# Fitting a minibinder to a Methanosarcinales phosphoesterase

The surface covered by this 64-residue minibinder centers on an exposed strand of its target, a phosphoesterase from Methanosarcinales. Arginines and an aspartate lie along this stretch, while neighboring loops and strands offer hydrophobic side chains.

Target sequence: MKTVIAIADTHVEDEPIRSVLPRGLIDLIEESDLLVHAGSFTSVRAYEEFAEIGELVAVSGAEDCVELRERLDDNIILNVEGLSVGVVHSGRYVSDAMSMGYLASEMGVDLLIHGYLHRPRMDRGDITTICPGSPTNPRMSIPSAMQISIDGEDFDLRLIVCSGRICEYINAFPTL

Starting binder: MRYIVKYLVNGKLVKPKENSEEWKLAVEVPEEVLEEIAKMSPGSTIAVKKGDLLFFVRVLEEGE

Modelled complex:
């Protein structure tokens, strides 16, 4: 079983990430097997600091600095145990969850993680797509991330919401 | 399309009581969010903050 923490849209420029990230979230990242960041970071410093606290898999977003957009891919496909996981920042029509599901199908993945929305969304189309929101820059939301527990070909999703330094798991996504 | 709305209270999701202040906030969904919900699959969930509350909208499945 592997534990993945998914975050997106942190938008950290010059501040240390430890000064802006909820401390409870840092603890969860450090305890996880994998940290997925779906972009935007936005600075090289922030990217490097995230790589220090977790086993980072990252894609660039449109608001990332030029250096990051040159260093990072627009999309990644990785295998975690028996699960194929895609990561993108956005698609052509990210506000349309059905279109994100088609993108996941085109990529050939079992789960697609994306950013851009700055608020949590989980869509249970033929292929599950998730956006974890933002832990530092939420829009019409509160600070959030998602935990993915992967066991073989199965996975379980939990929403992480944070208030100040404290983060809580919310059972917002009933299993299929 | 059928959906259920709950909001976060002390780490738990609760259904707003009809005609409460929480319920009134829940029925005032922004047009952008309504358009997004209309394109979500059954069983899907989206979060949206209204006032000081975090609401969760879940699209009901057939037979729910």
């Amino acid at each position: 079983m592997k534990t993945v923490i998914a975050i997106a849209d942190t938008h950290v420029e010059d501040e240390p990430i430890r000064s802006v990230l909820p401390r409870g979230l840092i603890d969860l990242i450090e305890e996880s097997d994998l940290l997925v960041h779906a972009g935007s970071f936005t600075s090289v410093r922030a990217y490097e600091e995230f790589a220090e606290i977790g086993e980072l898999v990252a894609v660039s977003g449109a608001e990332d600095c030029v250096e990051l957009r040159e260093r990072l891919d627009d999309n990644i496909i990785l295998n975690v145990e028996g699960l194929s996981v895609g990561v993108v920042h956005s698609g052509r029509y990210v506000s349309d969850a059905m279109s994100m599901g088609y993108l996941a199908s085109e990529m050939g993945v079992d789960l697609l993680i994306h950013g851009y929305l700055h608020r949590p969304r989980m869509d249970r189309g033929d292929i599950t797509t998730i956006c974890p929101g933002s832990p530092t820059n939420p829009r019409m939301s509160i600070p959030s991330a998602m935990q993915i527990s992967i066991d073989g070909e199965d996975f379980d999703l939990r929403l992480i919401v944070c208030s100040g330094r404290i983060c809580e798991y919310i059972n917002a996504f009933p299993t299929l | 399309m059928r959906y259920i709305v709950k909001y976060l209270v002390n780490g738990k999701l609760v259904k707003p009581k009809e005609n409460s202040e929480e319920w009134k906030l829940a029925v005032e969904v922004p047009e952008e969010v309504l358009e997004e919900i209309a394109k979500m699959s059954p069983g899907s969930t989206i979060a949206v903050k209204k006032g000081d509350l975090l609401f969760f909208v879940r699209v009901l499945e057939e037979g729910e």

All structures and binding outcomes here are computed estimates, untested by experiment. Each variant is made from the incumbent, the best design so far, and mutations always refer to the binder.

## p.Met40Gln and p.Leu54Val

Loop residue Met40 grazes target Ala97, Met122 and Asp123, while Leu54 in strand 4 rests on target Ile142. Can a variant with glutamine and valine here out-bind the starting design?

Prediction: No, it falls far short. No reliable bound arrangement emerges, so new contacts cannot be read. Both mutations reduce hydrophobic surface, and either could be responsible.

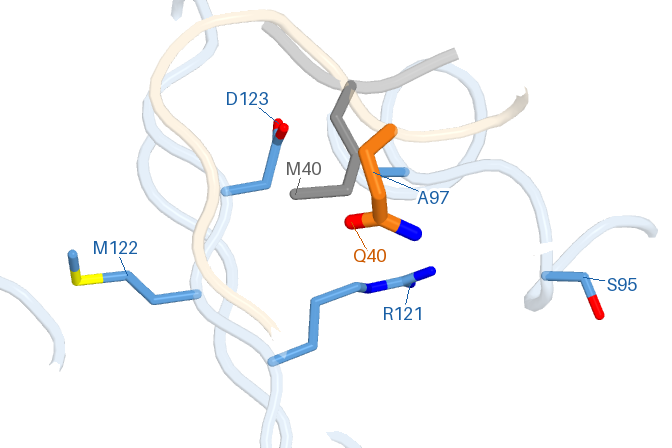
Close-up of p.Met40Gln, with the old side chain gray, the new one orange, and target Ser95, Ala97, Arg121, Met122 and Asp123 blue. Dashes in these pictures mark polar contacts in a single prediction; a bond that most other predictions lack is treated as absent in the text.

## p.Leu8Ile and p.Lys49Val

Leu8 in strand 1 touches target Ile170. Lys49 in strand 3 lies against target Met140, Ser141 and Ile142, pairing backbones with Met140. Are isoleucine and valine likely to reinforce the interaction?

Prediction: No, they likely undermine it. Ile8 adds target Val161, but Val49 loses Ile142, and binder Val48 leaves Met140. The backbone bond survives, so thinner packing on this target loop may be the cost.

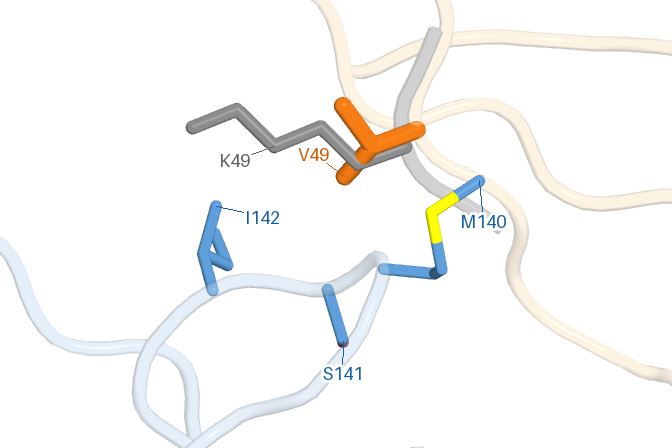
Close-up of p.Lys49Val with target Met140, Ser141 and Ile142.

## p.Lys39Ser

Lys39 in helix 1 leans on target Asp96. Is replacing it with serine harmful or helpful?

Prediction: Very helpful, apparently, and this variant becomes the incumbent. Ser39 still touches Asp96, hydrogen-bonds to the backbone of target Ala97 and pairs backbones with target Met98. A small polar side chain probably lets the helix approach closely enough for these bonds, outweighing a lost contact between binder Ile46 and target Arg119.

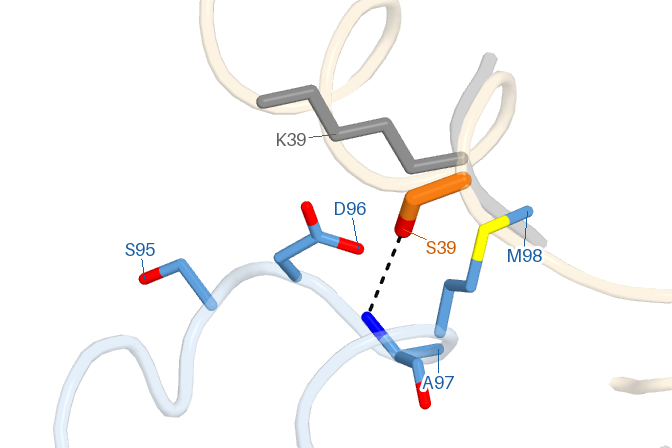
Close-up of p.Lys39Ser with target Asp96, Ala97 and Met98.

## p.Thr45Val and p.Ile46Val

In strand 3, Thr45 pairs backbones with target Met122, hydrogen-bonds to the backbone of target Ala172 and touches target Phe173. Ile46 meets target Arg121. Could you tell whether valine at both positions improves affinity?

Prediction: Yes, modeled affinity improves, and both mutations carry forward. The valines keep these contacts except the Ala172 bond. Valine favors strands, and a methyl replacing threonine's hydroxyl may suit Phe173, but neither mutation is tested alone.

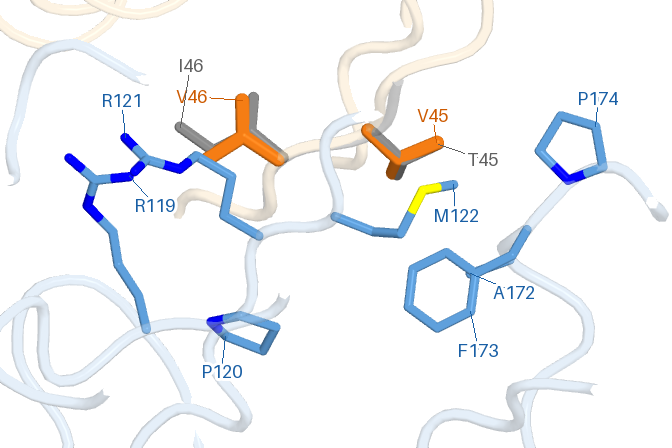
Close-up of p.Thr45Val and p.Ile46Val with target Arg121, Met122, Ala172 and Phe173.

## p.Glu36Gln and p.Val48Leu

Glu36 in helix 1 forms salt bridges with target Arg119 and Arg121, and Val48 in strand 3 touches target Met140. Hypothetically, would glutamine and leucine make binding worse or better?

Prediction: Worse. Leu48 still meets Met140, but neutral Gln36 only brushes the arginines. Lost charge pairing is the likely cause, though the larger leucine may contribute.

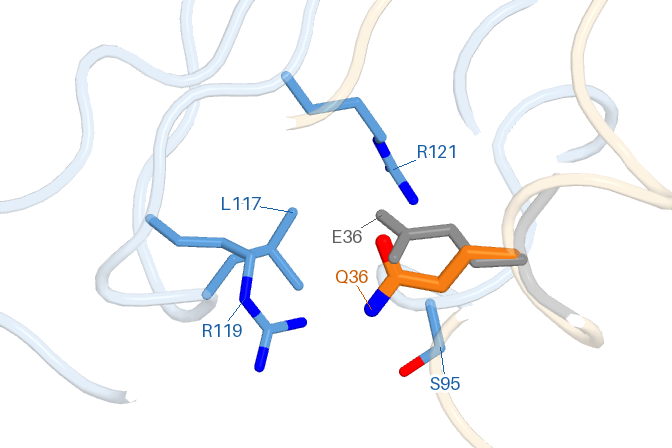
Close-up of p.Glu36Gln with target Arg119 and Arg121.

## p.Ile4Val

Ile4 in strand 1 has no lasting target contact. How does a variant with the smaller valine fare against the incumbent?

Prediction: It fares about equally, and the incumbent stays. Val4 is also off the interface, where losing a methyl group seems to matter little.

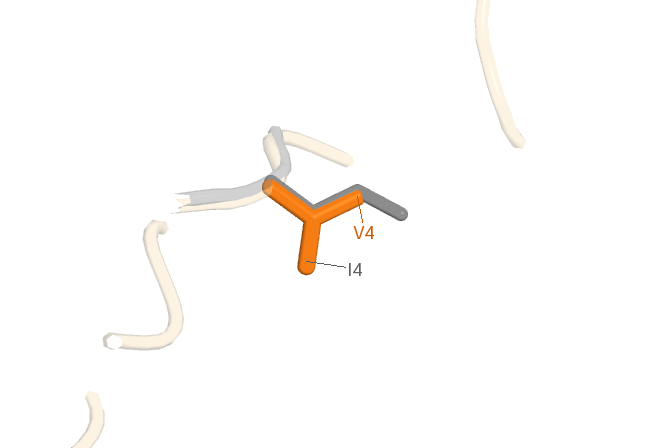
Close-up of p.Ile4Val, with no target residue near enough to draw.

## p.Leu13Glu and p.Glu32His

Leu13 in strand 2 covers target Ile170 and Ala172, while Glu32 in helix 1 skims target Met140. Can the glutamate and histidine variant out-bind the incumbent?

Prediction: No, it falls far short. His32 settles against Met140, but Glu13 holds no target contact, and binder Ser39 loses target Asp96 and Ala97. A charge probably suits leucine's hydrophobic patch poorly, although the two mutations are not separated.

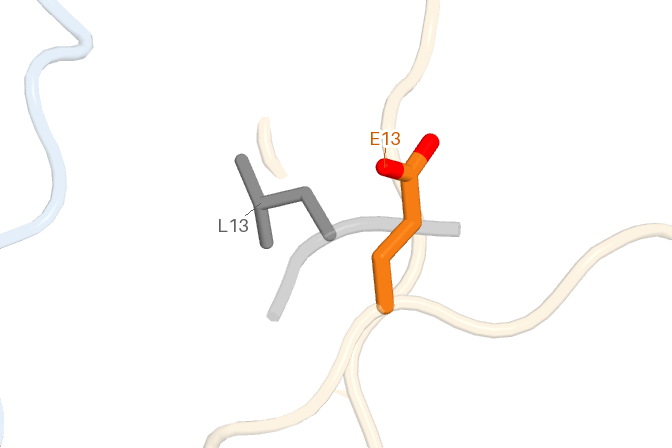
Close-up of p.Leu13Glu, with the old binder laid onto the new pose and no target residue near enough to draw.

## p.Pro30Ala and p.Glu36Lys

In helix 1, Pro30 rests on target Met140, and Glu36 pairs with target Arg119 and Arg121. Are alanine and lysine likely to reinforce the interaction?

Prediction: No, they likely undermine it severely. The binder sits differently, with Ala30 off the target and Lys36 against target Ile77. Repulsion between lysine and the arginines plausibly drives the shift, perhaps aided by lost proline packing.

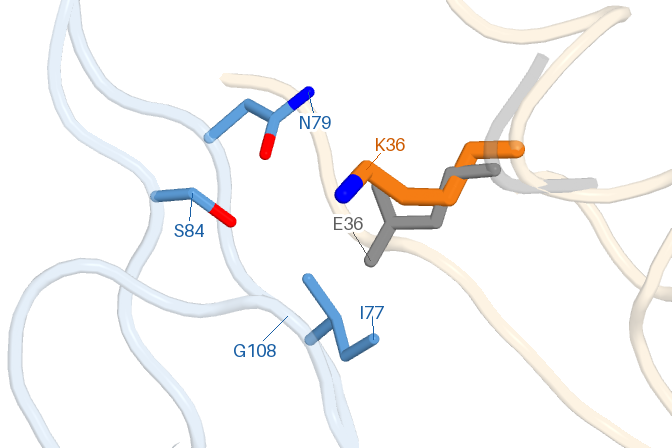
Close-up of p.Glu36Lys with target Ile77, Asn79, Ser84 and Gly108, the old binder laid onto the new pose.

## p.Ser44Thr and p.Phe56Tyr

Ser44 in strand 3 hydrogen-bonds to target Asp123 and the backbone of target Arg124. Phe56 in strand 4 covers target Leu159 and Ala172. Are threonine and tyrosine harmful or helpful?

Prediction: Very harmful, apparently. No dependable pose is found, so contacts offer no explanation. An added methyl might crowd the polar site, or an added hydroxyl might be buried without a partner.

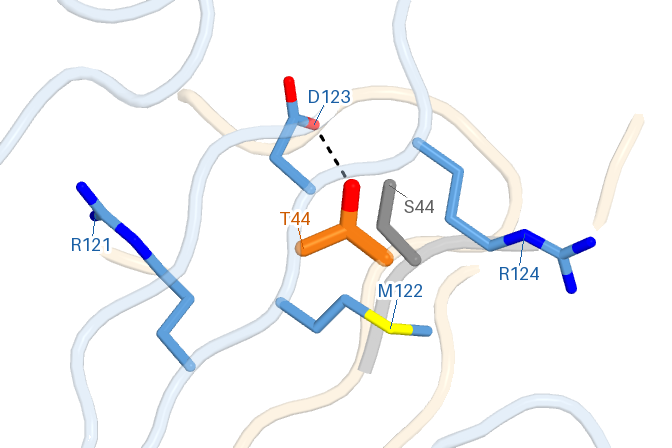
Close-up of p.Ser44Thr with target Asp123 and Arg124.

## p.Val45Trp and p.Ala47Trp

In strand 3, Val45 pairs backbones with target Met122 and touches target Phe173, while Ala47 pairs with and rests on target Pro120. Could you tell whether two tryptophans improve affinity?

Prediction: No, computed affinity drops sharply. The backbone bonds persist and the rings reach target residues including Met146, Leu159 and Ile170. However, Trp45 loses Phe173, binder Leu13 loses target Ala172, and binder Phe56 loses Leu159. The bulky rings seem to displace existing packing.

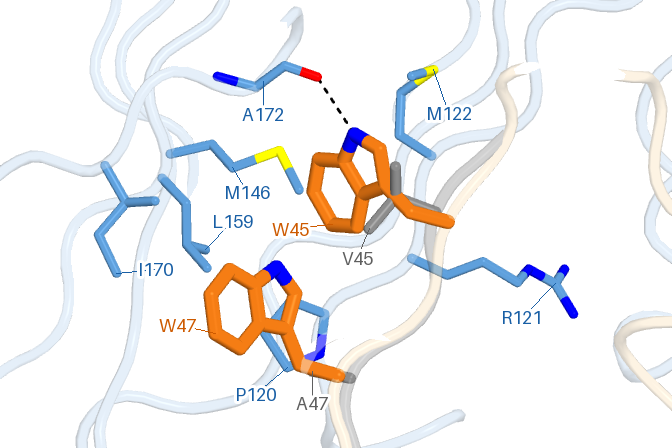
Close-up of p.Val45Trp and p.Ala47Trp with target Pro120, Met122, Met146, Leu159 and Ile170.

## p.Val46Gln

Val46 in strand 3 lies against target Arg121. Would glutamine make binding worse or better?

Prediction: Worse. Gln46 keeps that contact, but binder Glu36 loses its packing and salt bridge with Arg121. The longer polar side chain probably intrudes on this neighboring pair.

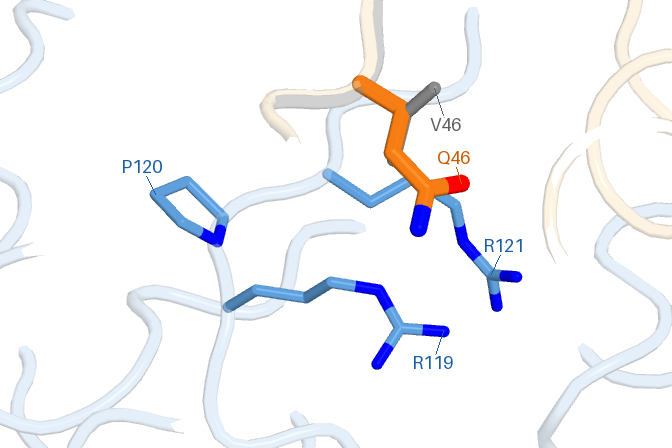
Close-up of p.Val46Gln with target Arg119, Pro120 and Arg121.

## p.Glu36Ile and p.Gly43Asp

Glu36 bridges target Arg119 and Arg121, while Gly43 in strand 3 lightly touches target Met122, Arg124 and Pro174. How does the isoleucine and aspartate variant fare against the incumbent?

Prediction: It fares much worse. Ile36 cannot form salt bridges and only grazes target Ser95 and Arg121. Asp43 gains no firm contact. The missing charge at 36 likely matters, and replacing glycine may also strain the backbone.

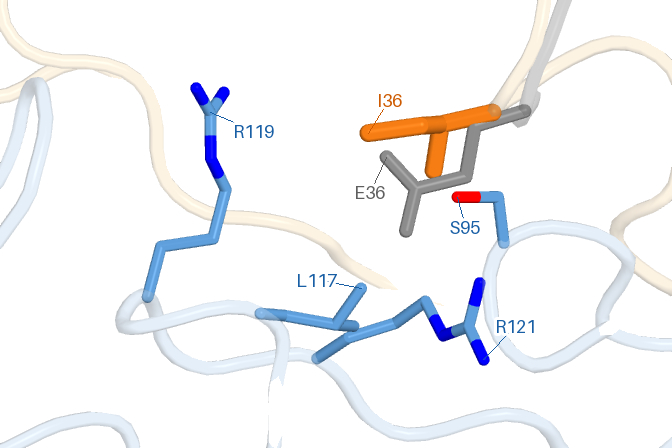
Close-up of p.Glu36Ile with target Ser95, Arg119 and Arg121.

## p.Ile4Val and p.Ala38Lys

Neither Ile4 in strand 1 nor Ala38 in helix 1 consistently touches the target. Can a variant with valine and lysine here out-bind the incumbent?

Prediction: Yes, it can, and both mutations carry forward. Neither new residue engages the target, and binder Val48 loses target Met140, so contacts do not explain the gain. Because p.Ile4Val alone ties, Lys38 or the combination seems responsible, perhaps through altered surface charge.

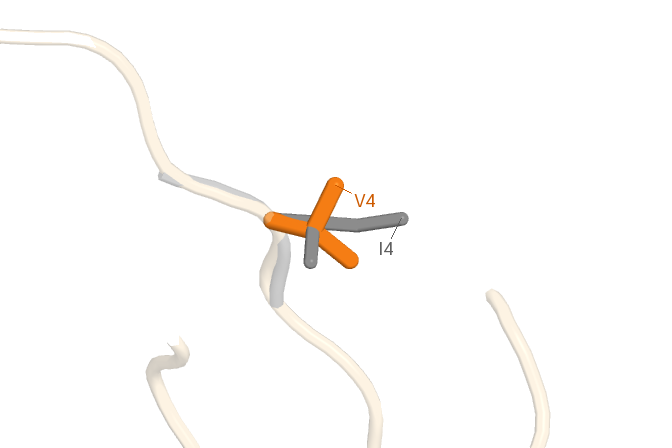
Close-up of p.Ile4Val, with no target residue within drawing range.

## p.Val46Glu

Val46 rests on target Arg121, with target Arg119 nearby. Is glutamate likely to reinforce the interaction?

Prediction: No, it likely undermines it. Glu46 keeps the Arg121 contact and gains a salt bridge to Arg119. Yet binder Glu36, Leu54 and Phe56 lose packing against target Arg121, Ser141 and Ala172, respectively. As with glutamine, a long polar residue here appears to unsettle its neighbors.

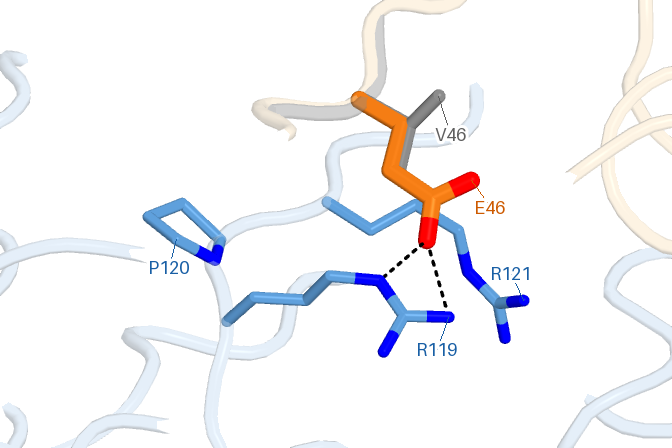
Close-up of p.Val46Glu with target Arg119, Pro120 and Arg121.

## p.Ser39Thr and p.Met40Phe

Ser39 engages target Asp96, Ala97 and Met98, while Met40 brushes target Ala97, Arg121 and Asp123. Are threonine and phenylalanine harmful or helpful?

Prediction: Very harmful, apparently. Thr39 preserves serine's contacts and Phe40 presses on Ala97 and Arg121, while binder Glu36 loses its packing on that arginine. Crowding from either mutation is plausible, but the contacts hardly explain so large a drop.

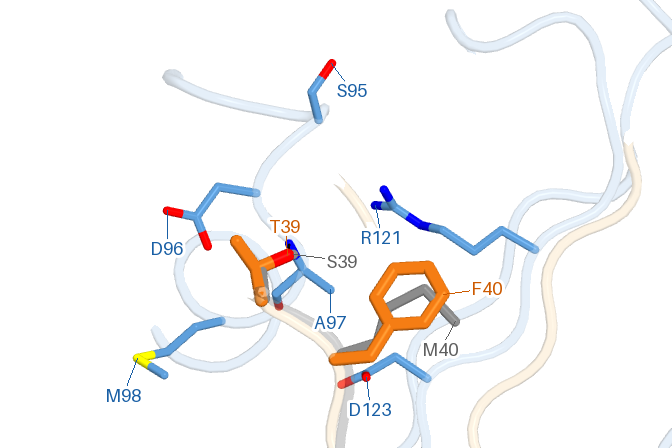
Close-up of p.Ser39Thr and p.Met40Phe with target Asp96, Ala97, Met98 and Arg121.

## p.Glu36Asp

Glu36 forms salt bridges with target Arg119 and Arg121 and also lies along Arg121. Could you tell whether the shorter aspartate improves affinity?

Prediction: No, expected affinity drops. Asp36 retains the salt bridges but loses the packing, and binder Ser39 loses its backbone bond to target Met98. Glutamate's length seems to matter alongside its charge, perhaps by keeping the helix well placed.

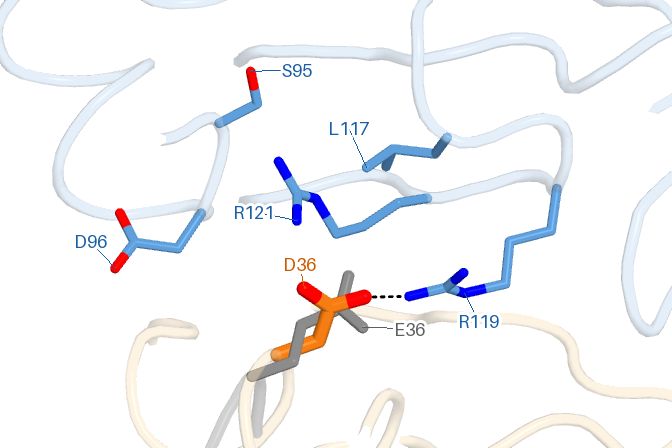
Close-up of p.Glu36Asp with target Arg119 and Arg121.

## p.Val45Phe and p.Leu54Asn

Val45 pairs with target Met122 and touches target Phe173, while Leu54 covers target Ser141 and Ile142. How does the phenylalanine and asparagine variant fare against the incumbent?

Prediction: It fares worse. Phe45 adds packing against target Pro120, Met122, Met146 and Leu159, but binder Phe56 loses target Ala172. Asn54 hydrogen-bonds to the Ile142 backbone and leaves Ser141. Bulk at 45 or the cost of burying an amide at 54 may outweigh the added contacts.

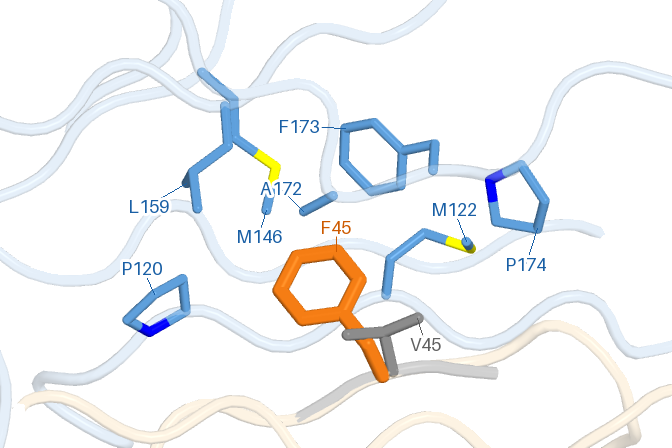
Close-up of p.Val45Phe with target Pro120, Met122, Met146, Leu159 and Phe173.

## p.Lys49Glu and p.Glu61Asp

Lys49 pairs backbones with target Met140 and lies against it and Ser141. Loop residue Glu61 has no stable target contact. Would glutamate at 49 and aspartate at 61 make binding worse or better?

Prediction: Worse. Glu49 keeps lysine's contacts and Asp61 stays free, while binder Ser39 loses target Asp96. The contacts give no clear cause, though the added negative charge may be unfavorable.

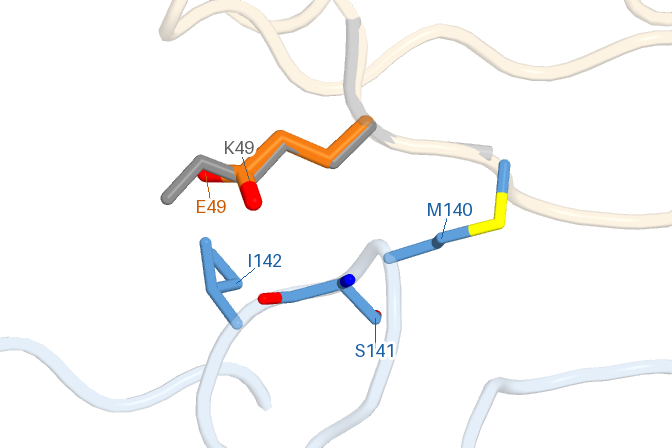
Close-up of p.Lys49Glu with target Met140, Ser141 and Ile142.

## What this target asks of a binder

The best design carries p.Ile4Val, p.Ala38Lys, p.Lys39Ser, p.Thr45Val and p.Ile46Val. It is predicted to bind far better than the start, through a confidently modeled interface.

Final binder: MRYVVKYLVNGKLVKPKENSEEWKLAVEVPEEVLEEIKSMSPGSVVAVKKGDLLFFVRVLEEGE

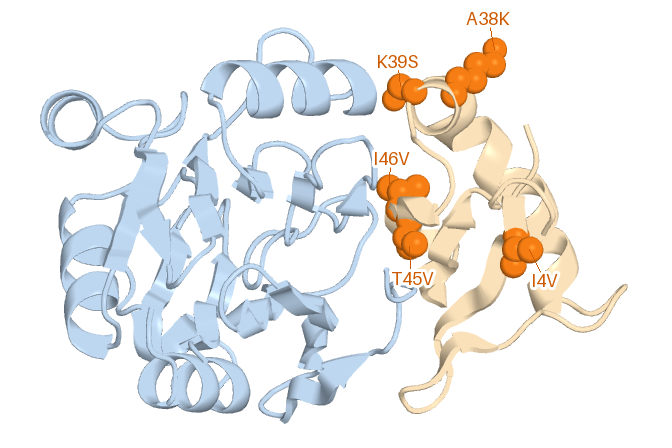
The final complex, with the target pale blue, the binder pale orange and side chains that differ from the start as orange spheres.

The predictions favor a compact binder strand 3, with Val45, Ala47 and Lys49 pairing backbones with target Met122, Pro120 and Met140, and Val46 resting on target Arg121. In helix 1, they favor glutamate at 36 for target Arg119 and Arg121, and serine at 39 for the backbone of target Ala97 and Met98. That serine is the clearest single gain. Binder Ser41 and Ser44 supply hydrogen bonds to target Asp123.

Around this center, the models favor hydrophobic side chains: binder Leu8, Leu13 and Phe56 over the patch formed by target Leu159, Ile170 and Ala172, and binder Leu54 on target Ile142.

Single mutations argue against shortening binder Glu36 or placing long polar residues at 46. Paired mutations, where blame is less certain, argue against removing the negative charge at 36, putting aromatics at 45 and 47, enlarging 39 and 40 or 44 and 56, making 13 or 54 polar, and replacing Lys49. In these predictions, a new contact often fails to repay the packing it displaces.